The target is a MarR family winged helix-turn-helix transcriptional regulator from unclassified Paenibacillus.

Target sequence: MAKEMGQVFSSSVKTSCTKLEILCHIHSRTEMNQLELQTLLGVDAAAVTRHLRDLKEQQLIFSRKNENDKRNIIVALTPQGESELTELTRRKELFLDKMTRDFSDEELKVMTSFIARISSNLK

Starting antibody Fv, with VH and VL each numbered sequentially from its own first residue: VH: EVQLQQSGAELVRAGSSVKMSCKASGYDFTKHNMNWVKQRPGQGLEWIGYIFPKNDYKKYNEKFKGKTTLTVDKSSSTAYMQLRSLTSEDSAVYFCARDTVTAESIFLAYWGQGTTLTVSS VL: DIQMTQTTSSLSASLGDRVTISCRASQDGSKNINWYQQKPDGTVSLLIYYIDDLASGVPSRFSGSGSGTDYSLTISNLEQEDIATYFCQQFHGNTFTFGGGTKLEIK

Computed backbone of the complex, before any changes:
Amino acid sequence: MAKEMGQVFSSSVKTSCTKLEILCHIHSRTEMNQLELQTLLGVDAAAVTRHLRDLKEQQLIFSRKNENDKRNIIVALTPQGESELTELTRRKELFLDKMTRDFSDEELKVMTSFIARISSNLK
Amino acid sequence: EVQLQQSGAELVRAGSSVKMSCKASGYDFTKHNMNWVKQRPGQGLEWIGYIFPKNDYKKYNEKFKGKTTLTVDKSSSTAYMQLRSLTSEDSAVYFCARDTVTAESIFLAYWGQGTTLTVSS
Amino acid sequence: DIQMTQTTSSLSASLGDRVTISCRASQDGSKNINWYQQKPDGTVSLLIYYIDDLASGVPSRFSGSGSGTDYSLTISNLEQEDIATYFCQQFHGNTFTFGGGTKLEIK
């Protein structure tokens, strides 16, 4: 289920859930350091580094070193990154609308609570 | 070679609208923002906004929201700026400028020759 | 929002002089500080980007420096062709902000 949803998301939105989440976090804060991203995303440093490298190659983010702490990498959206985020967000909304079609708001709340309970039981 | 060729000088009456153009060549028009910059006589440079031709995304300086509309025609590689409700304060030279983005920086690398707008009462 | 201040609006110097033009940002935003030259005929061109990187074709007598909120442009050996107005500019929060400009004249 989760793997199939991730694959449909990636094909429909033209980016991974994690990459889109990174762009959203950076946008909301104007700038942020890589360690903050690792904490917010709950993923390891290697995964964040790989995603940031891909985003830099697409010219969607700036990155710079803090002159006082060279391990502190600061990232911000480029103008291309901000404009692409707008388009990716639109595609995400269409995907979410499709995924939740024929569910009421009450049904979605119940489904969310069931998933949370399942997650809690697996801990 | 990157070139930005702007439309000719305009003389228009106060209260009217004007639309000026910036024709781009020598690069992929859809992959770079087109910026617009205002300069009143004897004054400094003032950023108006940019448009990203690929998806029509626009960002405006707050001062120019409501005054300015930026558009593009991808088929002719031409950017347009429309100014409305013209007053004498709108008399200026207007530049288009294409940015360049690196991993760390962004700057206005290529400039058009400017379009002079004179607003008469 | 960011303000960029060039307190010196006009500056006169002799050929061969070392000239420094100052620029202050209202807050420490980013290292995206650029300098532009506007010739007397009105043409504008990029001179320096990212504080101290020279644009293509710019003579090595031009240099940039600064950090935090204080930035400067230096011309080490003033030449006749350097008659122009010089603008600093910062990019922050996906917006561009220019300084008021410093007009440089030769005595």

Every structure and every outcome below was computed by a prediction model, and none has been checked at the bench.

Let's talk about A103S in VH. It was predicted to help binding to the target. Residue 103 sits in CDR-H3, where the backbone of Ala103 paired with the backbone of the target's Ser63 through a hydrogen bond. Ser103 kept that bond, and no new contact appeared. The mutation added only a small hydroxyl group, and the listed contacts don't explain why the prediction improved. Since this was the only change, the gain belongs to it. A103S was carried forward, and the design containing it became the incumbent.

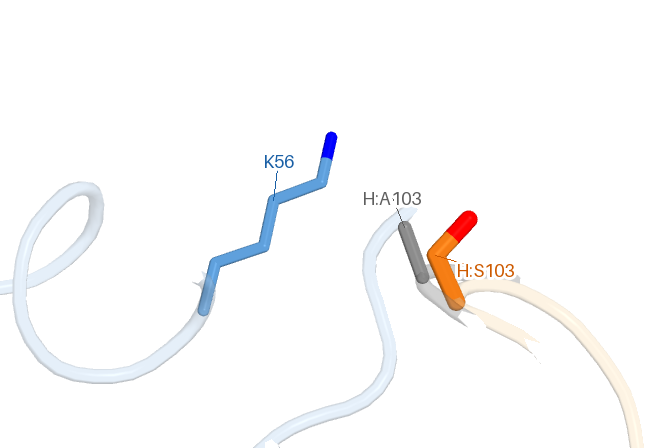
Close-up of VH A103S, with the old side chain in gray, the new one in orange and the target's Lys56 in blue. Only one of the repeated predictions is pictured each time, with dashes for its possible hydrogen bonds; the discussion ignores those that don't recur across predictions.

The D28T and K31N substitutions, both in CDR-H1 of VH, were predicted to be neutral with respect to affinity for the target. Asp28 and Lys31 had no lasting contact with the target, and neither did Thr28 or Asn31. The pair removed one negative and one positive charge from the binder, apparently too far from the target for either to matter much. The incumbent stayed as it was.

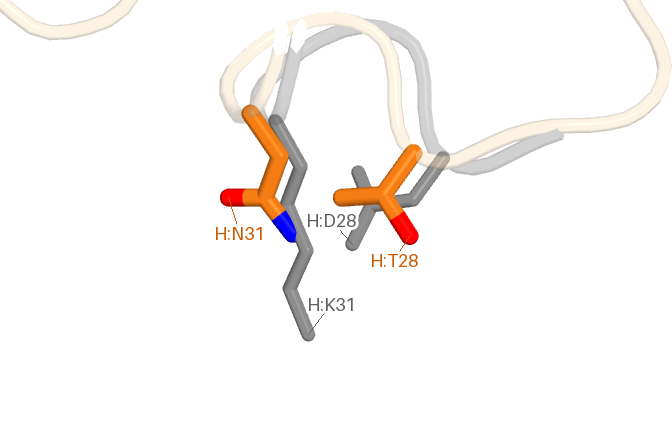
Close-up of VH D28T and K31N, with no target residue close enough to be drawn.

Judged against the incumbent, the VH E104W and S105I variant's predicted hold on the target was far looser. Both positions are in CDR-H3. Glu104 had touched the target's Phe62 and Ser63 only lightly, and Ser105 had grazed Phe62. The model could not place the variant reliably, so there are no new contacts to compare. Two polar residues had become bulky hydrophobic ones, and that extra size may not have fitted the space available. The trial can't say which mutation did the damage. Neither was kept.

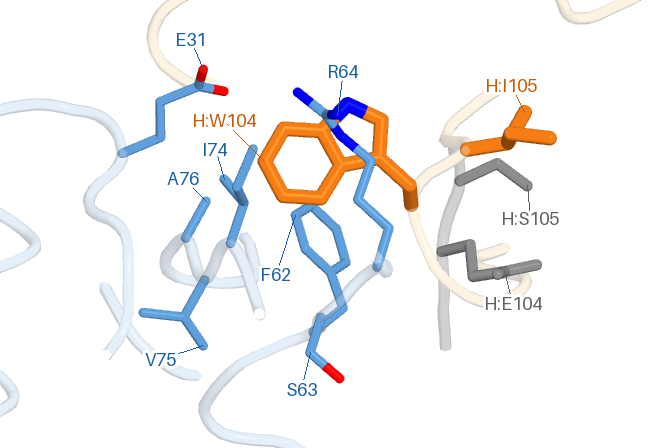
Close-up of VH E104W and S105I, with target residues Glu31, Phe62, Ser63, Arg64, Ile74, Val75 and Ala76.

Entry — VH N33L with T102F, binder against the target: a large predicted regression from the incumbent. In CDR-H1, Asn33 had only brushed the target's Pro79, while Leu33 packed against it properly. In CDR-H3, Thr102 had lightly touched Phe62, and Phe102 made no steady contact. Other changes were less welcome: Ser103 lost its backbone hydrogen bond with Ser63, and in VL, Lys31 and His92 lost their packing on Arg64 and Thr30. VL Asn94 did gain hydrogen bonds to the backbone of Leu77 and Thr78, plus packing on Pro79. The added bulk may have disturbed more than it secured, though the two mutations can't be separated. The incumbent was unchanged.

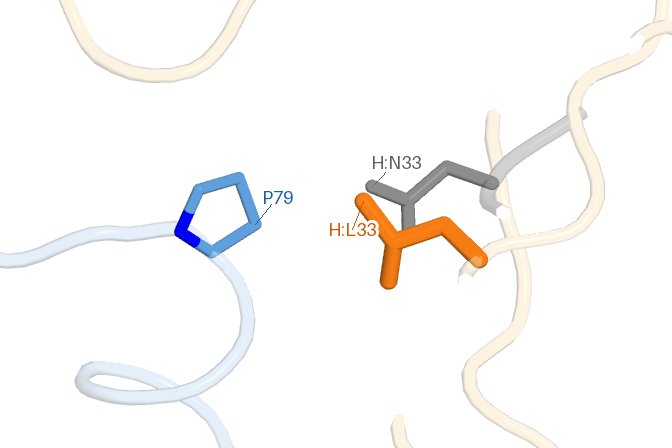
Close-up of VH N33L beside the target's Pro79.

Let's talk about N33V in VH combined with N94Q in VL. Together they were predicted to help binding to the target. Val33 in CDR-H1 packed on Pro79, which Asn33 had barely reached. In CDR-L3, Asn94 had packed on the target's Glu82. Gln94 kept that contact and added a side-chain hydrogen bond to the backbone of Leu77. One contact was lost, the salt bridge between VH Lys59 and Glu82. A nonpolar valine is a natural partner for proline, and the longer glutamine may explain the added reach, but the trial doesn't divide the credit. Both mutations were carried forward into a new incumbent.

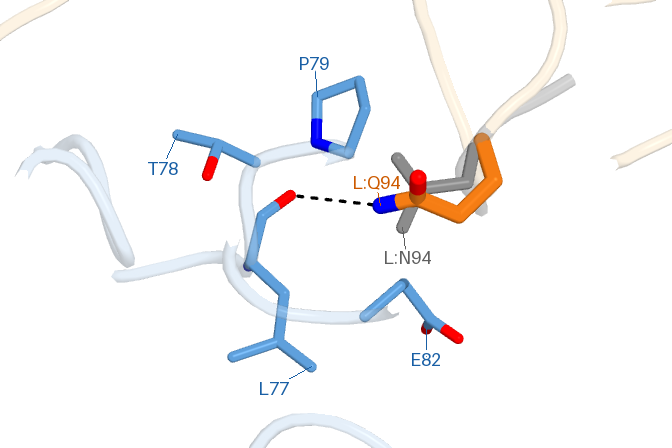
Close-up of VL N94Q, with target residues Leu77, Thr78, Pro79 and Glu82.

The Y57L substitution in VH, made together with S30T in VL, was predicted to be neutral with respect to affinity for the target. Tyr57 in CDR-H2 had hydrogen bonded to Glu82 and packed on Glu82, Ser83 and Thr86. Leu57 kept the packing on Glu82 and Ser83 but, with no polar group on its side chain, lost the hydrogen bond. In CDR-L1, Ser30 had lightly touched Glu31 and Arg64, and the backbone of Thr30 now hydrogen bonded to Arg64. VH Lys59 also recovered its salt bridge with Glu82. These gains may have offset what the tyrosine had supplied. The incumbent stood.

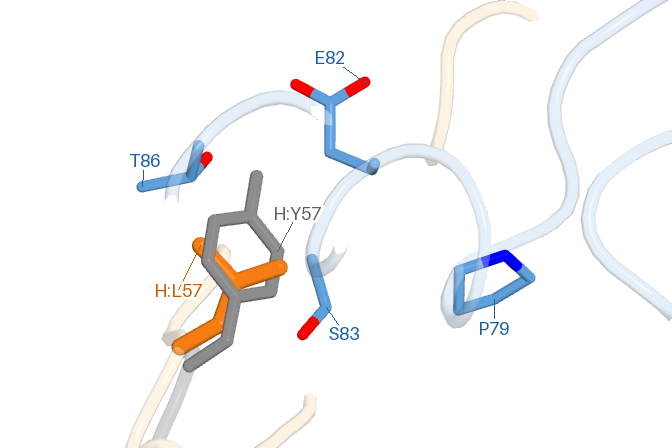
Close-up of VH Y57L, with target residues Pro79, Glu82, Ser83 and Thr86.

Judged against the incumbent, the variant with VH F52V and VL G93V had a predicted hold on the target that was neither firmer nor looser. In CDR-H2, Phe52 had packed on Gln80 and Ser83, whereas the smaller Val52 kept only Ser83. In CDR-L3, Gly93 had barely met Thr30, and Val93 packed against it. The backbone of VH Lys31 also formed a hydrogen bond to Gln80. Contact lost at one position seems to have been balanced by contact gained elsewhere. Neither mutation was carried forward.

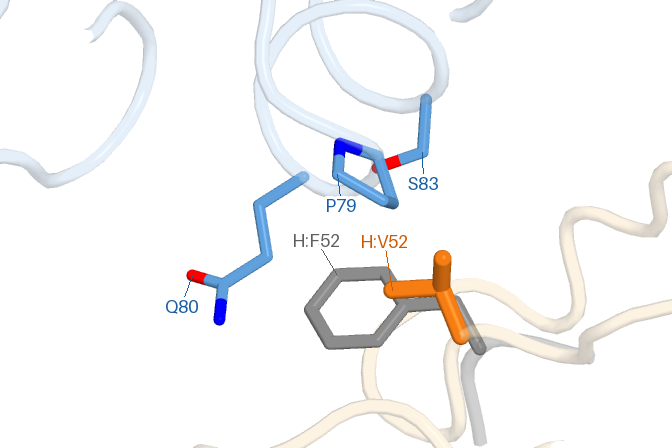
Close-up of VH F52V, with target residues Pro79, Gln80 and Ser83.

Entry — S30N and D53K in VL, binder against the target: no predicted change from the incumbent. Ser30 in CDR-L1 had made light contact with Glu31 and Arg64, and Asn30 kept only the light touch on Arg64. Position 53, in CDR-L2, had no steady contact before or after, even though the mutation reversed its charge. At that distance from the target, the reversal probably had little to act on. The incumbent remained in place.

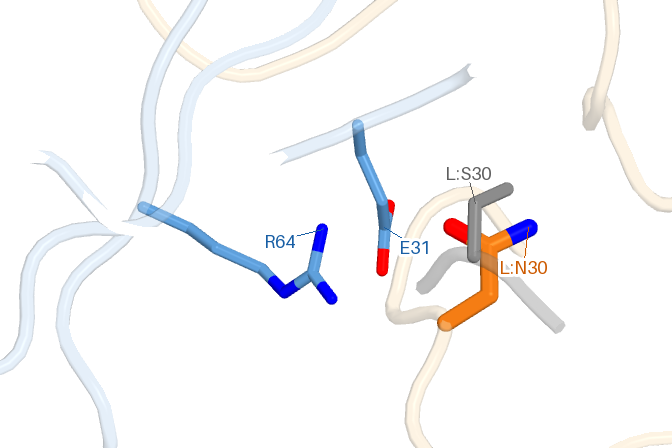
Close-up of VL S30N, with target residues Glu31 and Arg64.

Let's talk about S30K in VL, made on its own. It was not predicted to change binding to the target. Where Ser30 had only grazed Glu31 and Arg64, Lys30 packed on both and formed a salt bridge with Glu31. Nearby, VH Val101 gained packing on Gln59, VH Ile106 on Thr78 and VL Asn32 on Phe62. That is a long list of new contacts for no predicted gain. One likely reason is that the lysine also brought a positive charge close to positively charged Arg64. The mutation was dropped.

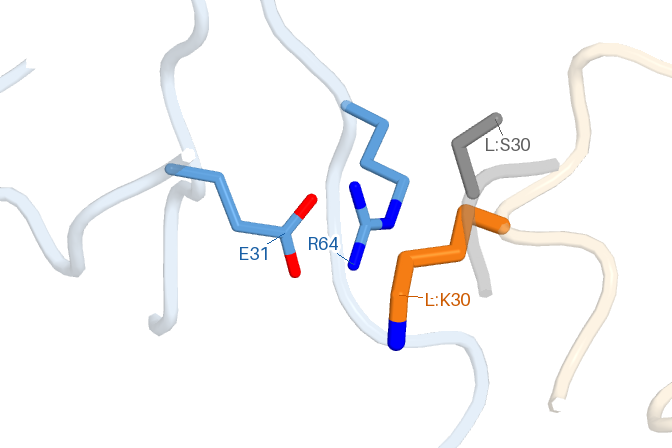
Close-up of VL S30K, with target residues Glu31 and Arg64.

The Y57R and I106N substitutions in VH were predicted to reduce affinity for the target by a wide margin. Tyr57 in CDR-H2 had hydrogen bonded to Glu82 and packed on Glu82, Ser83 and Thr86, while Ile106 in CDR-H3 had packed on Phe62 and Pro79. The model gave no dependable placement for the variant, so its contacts are unknown. Swapping a hydrophobic isoleucine for a polar asparagine beside Phe62 and Pro79 is a plausible cause, but Y57R may share the blame. The incumbent was kept.

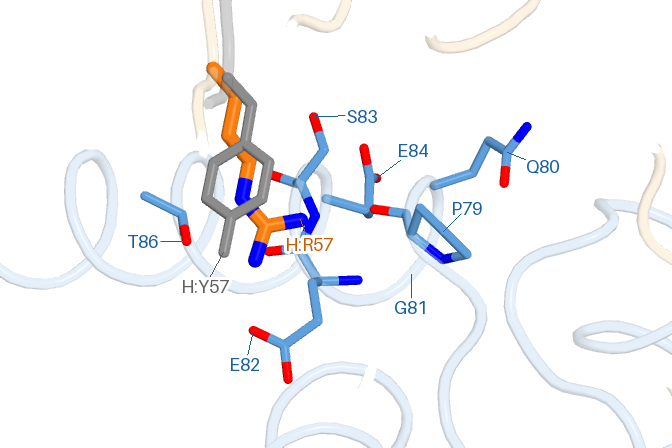
Close-up of VH Y57R laid onto the earlier design's pose, with target residues Pro79, Gln80, Gly81, Glu82, Ser83, Glu84 and Thr86.

Judged against the incumbent, the variant with VH F52V and VL K31Y had a firmer predicted hold on the target. Phe52 had packed on Gln80 and Ser83, while Val52 packed on Pro79 and Ser83. In CDR-L1, Lys31 had packed on Arg64, and Tyr31 made no steady contact. VH Val101 also gained packing on Gln59. Removing a lysine from beside a like-charged arginine may have helped. F52V had been neutral alongside G93V, but neither trial tested it alone, so the credit stays shared. Both mutations were carried forward into a new incumbent.

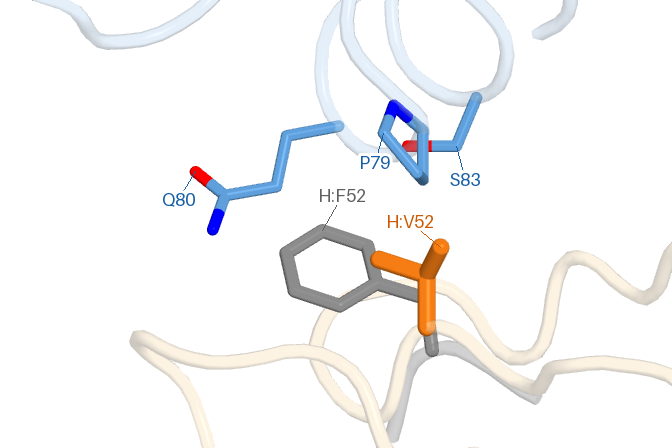
Close-up of VH F52V, with target residues Pro79, Gln80 and Ser83.

Entry — VH S105A with VL A55H, binder against the target: no predicted change from the incumbent. Ser105 in CDR-H3 had lightly touched Phe62, and Ala105 did the same. Position 55 in CDR-L2 had no steady contact with the target as either alanine or histidine. Losing one small hydroxyl at the edge of Phe62 seems to have cost little. The incumbent was retained.

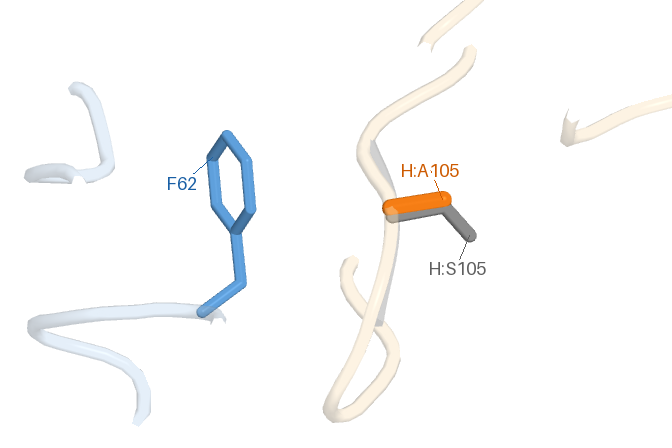
Close-up of VH S105A beside the target's Phe62.

Let's talk about D99L in VH, a single mutation in CDR-H3. It was not predicted to change binding to the target. Asp99 had made no steady contact, whereas Leu99 packed on Pro79. Ile106, however, gave up its own packing on Pro79 and took up packing on Thr78. The backbone of VL Gly68 also gained a hydrogen bond to Glu67. One hydrophobic side chain appears to have replaced another at the same proline, which may be why nothing was gained overall. D99L was not kept.

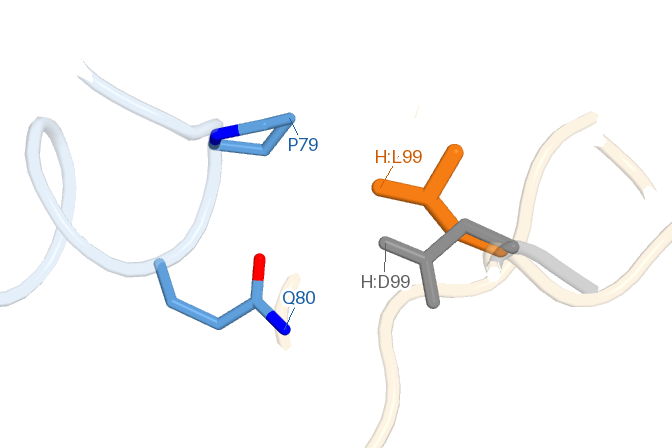
Close-up of VH D99L, with target residues Pro79 and Gln80.

The S105A substitution in VH, paired with S30K in VL, was predicted to be neutral with respect to affinity for the target. Ala105 again kept the light contact with Phe62. In the incumbent, Ser30 had no steady contact, and Lys30 formed a salt bridge with Glu31. Charged groups must shed water to pair up, which may have consumed most of the benefit. The incumbent didn't change.

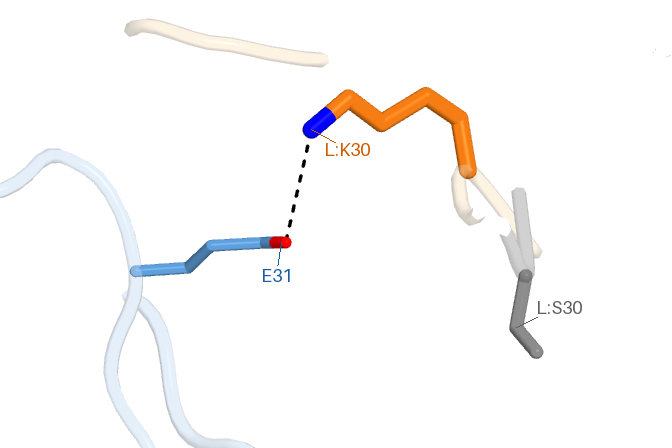
Close-up of VL S30K beside the target's Glu31, with the old binder laid onto the new pose.

Judged against the incumbent, the VH Y50E and S105R variant's predicted hold on the target was far looser. Tyr50 in CDR-H2 had packed on Pro79, and Ser105 had lightly touched Phe62. The variant could not be positioned with any confidence, so what replaced those contacts is unknown. Glutamate has no aromatic ring to lay against the proline, which may account for much of the loss, though S105R could have contributed. Both mutations were set aside.

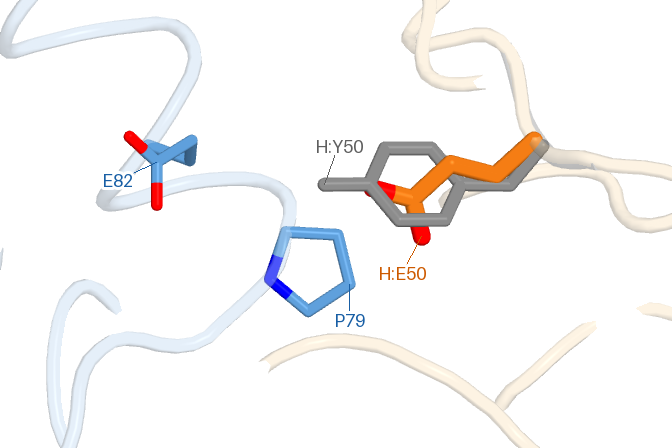
Close-up of VH Y50E laid onto the earlier design's pose, with target residues Pro79 and Glu82.

Entry — VH I106V with VL S30H, binder against the target: no predicted change from the incumbent. Ile106 had packed on Phe62 and Pro79, and Val106 held both while adding Thr78. The backbone of His30 formed a hydrogen bond to Arg64. In exchange, VH Val52 lost its packing on Pro79. Valine is slightly smaller than isoleucine but just as nonpolar, which probably explains why it was tolerated. The incumbent stayed.

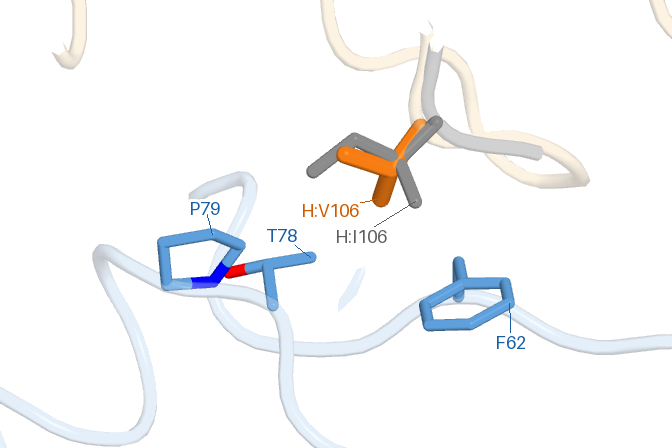
Close-up of VH I106V, with target residues Phe62, Thr78 and Pro79.

Let's talk about Y50K in VH together with N32F in VL. The pair was predicted to hurt binding to the target badly. Tyr50 had packed on Pro79, and Asn32 in CDR-L1 had lightly touched Phe62. Once more the model offered no trustworthy placement, so the new contacts can't be read. Lysine, like glutamate, lacks the aromatic ring that tyrosine set against Pro79, and that may be the main loss. The contribution of N32F remains unknown. Neither mutation was adopted.

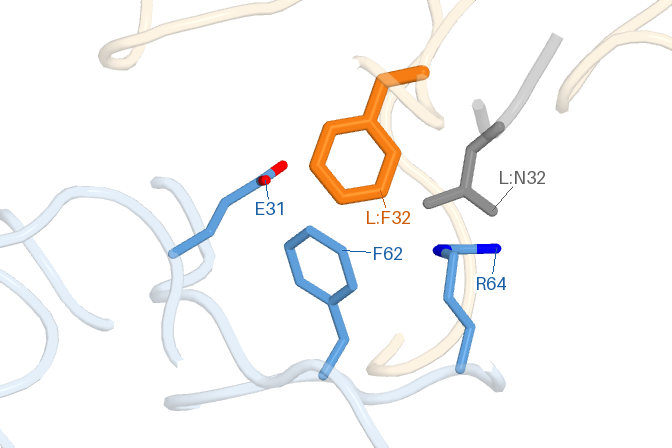
Close-up of VL N32F, with target residues Glu31, Phe62 and Arg64.

The best design overall was therefore the one that combined A103S, N33V and F52V in VH with N94Q and K31Y in VL. It was predicted to be far better than the starting antibody, although the model was only moderately confident in its interface.

Final design: VH: EVQLQQSGAELVRAGSSVKMSCKASGYDFTKHVMNWVKQRPGQGLEWIGYIVPKNDYKKYNEKFKGKTTLTVDKSSSTAYMQLRSLTSEDSAVYFCARDTVTSESIFLAYWGQGTTLTVSS VL: DIQMTQTTSSLSASLGDRVTISCRASQDGSYNINWYQQKPDGTVSLLIYYIDDLASGVPSRFSGSGSGTDYSLTISNLEQEDIATYFCQQFHGQTFTFGGGTKLEIK

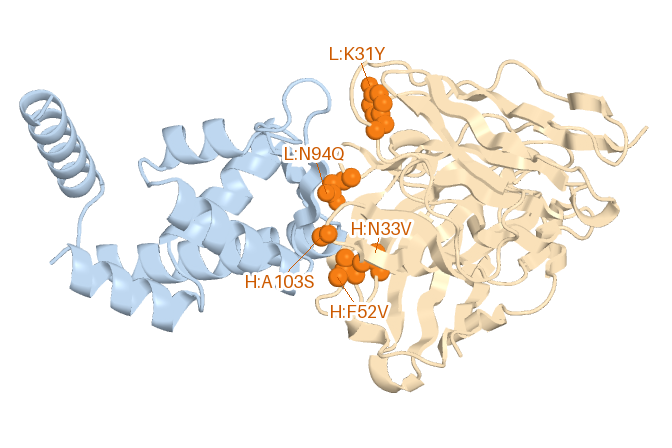
The whole final complex, with the target in pale blue, the binder in pale orange and the side chains that differ from the start shown as orange spheres.

What does this target want from a binder? The predictions favor a nonpolar and aromatic core around the target's Phe62 and Pro79. VH position 50 looks best as tyrosine: glutamate and lysine both fared far worse, though each came with a second mutation. VH 106 needs a branched hydrophobic side chain. Valine matched isoleucine there, while asparagine appeared in a pair that failed. VL Phe91 also packs on Phe62 and Pro79, but it was never varied.

At VH 33, a compact valine is favored. Leucine also reached Pro79, but in a losing pair. Valine at VH 52 is a reasonable choice, neutral in one pair and part of a gain in another. Serine at VH 103 has the clearest support because it was tested alone, even if its benefit is unexplained.

Around the rim, polar reach is useful. Glutamine at VL 94 can hydrogen bond to the backbone of Leu77, and VH Asn55, also never varied, does the same with Ser83. VH 57 accepted leucine in a neutral pair, but arginine there was part of a large loss. Tyrosine at VL 31 is favored, with the credit shared.

Avoid placing polar or charged side chains against Phe62 and Pro79, and be wary of bulk in CDR-H3: alanine at VH 105 was harmless, while isoleucine and arginine both sat in failed pairs. Expect little from VL 30, where threonine, asparagine, lysine and histidine all left the prediction about where it was. A new salt bridge there, as with Glu31, is no guarantee of a stronger predicted hold.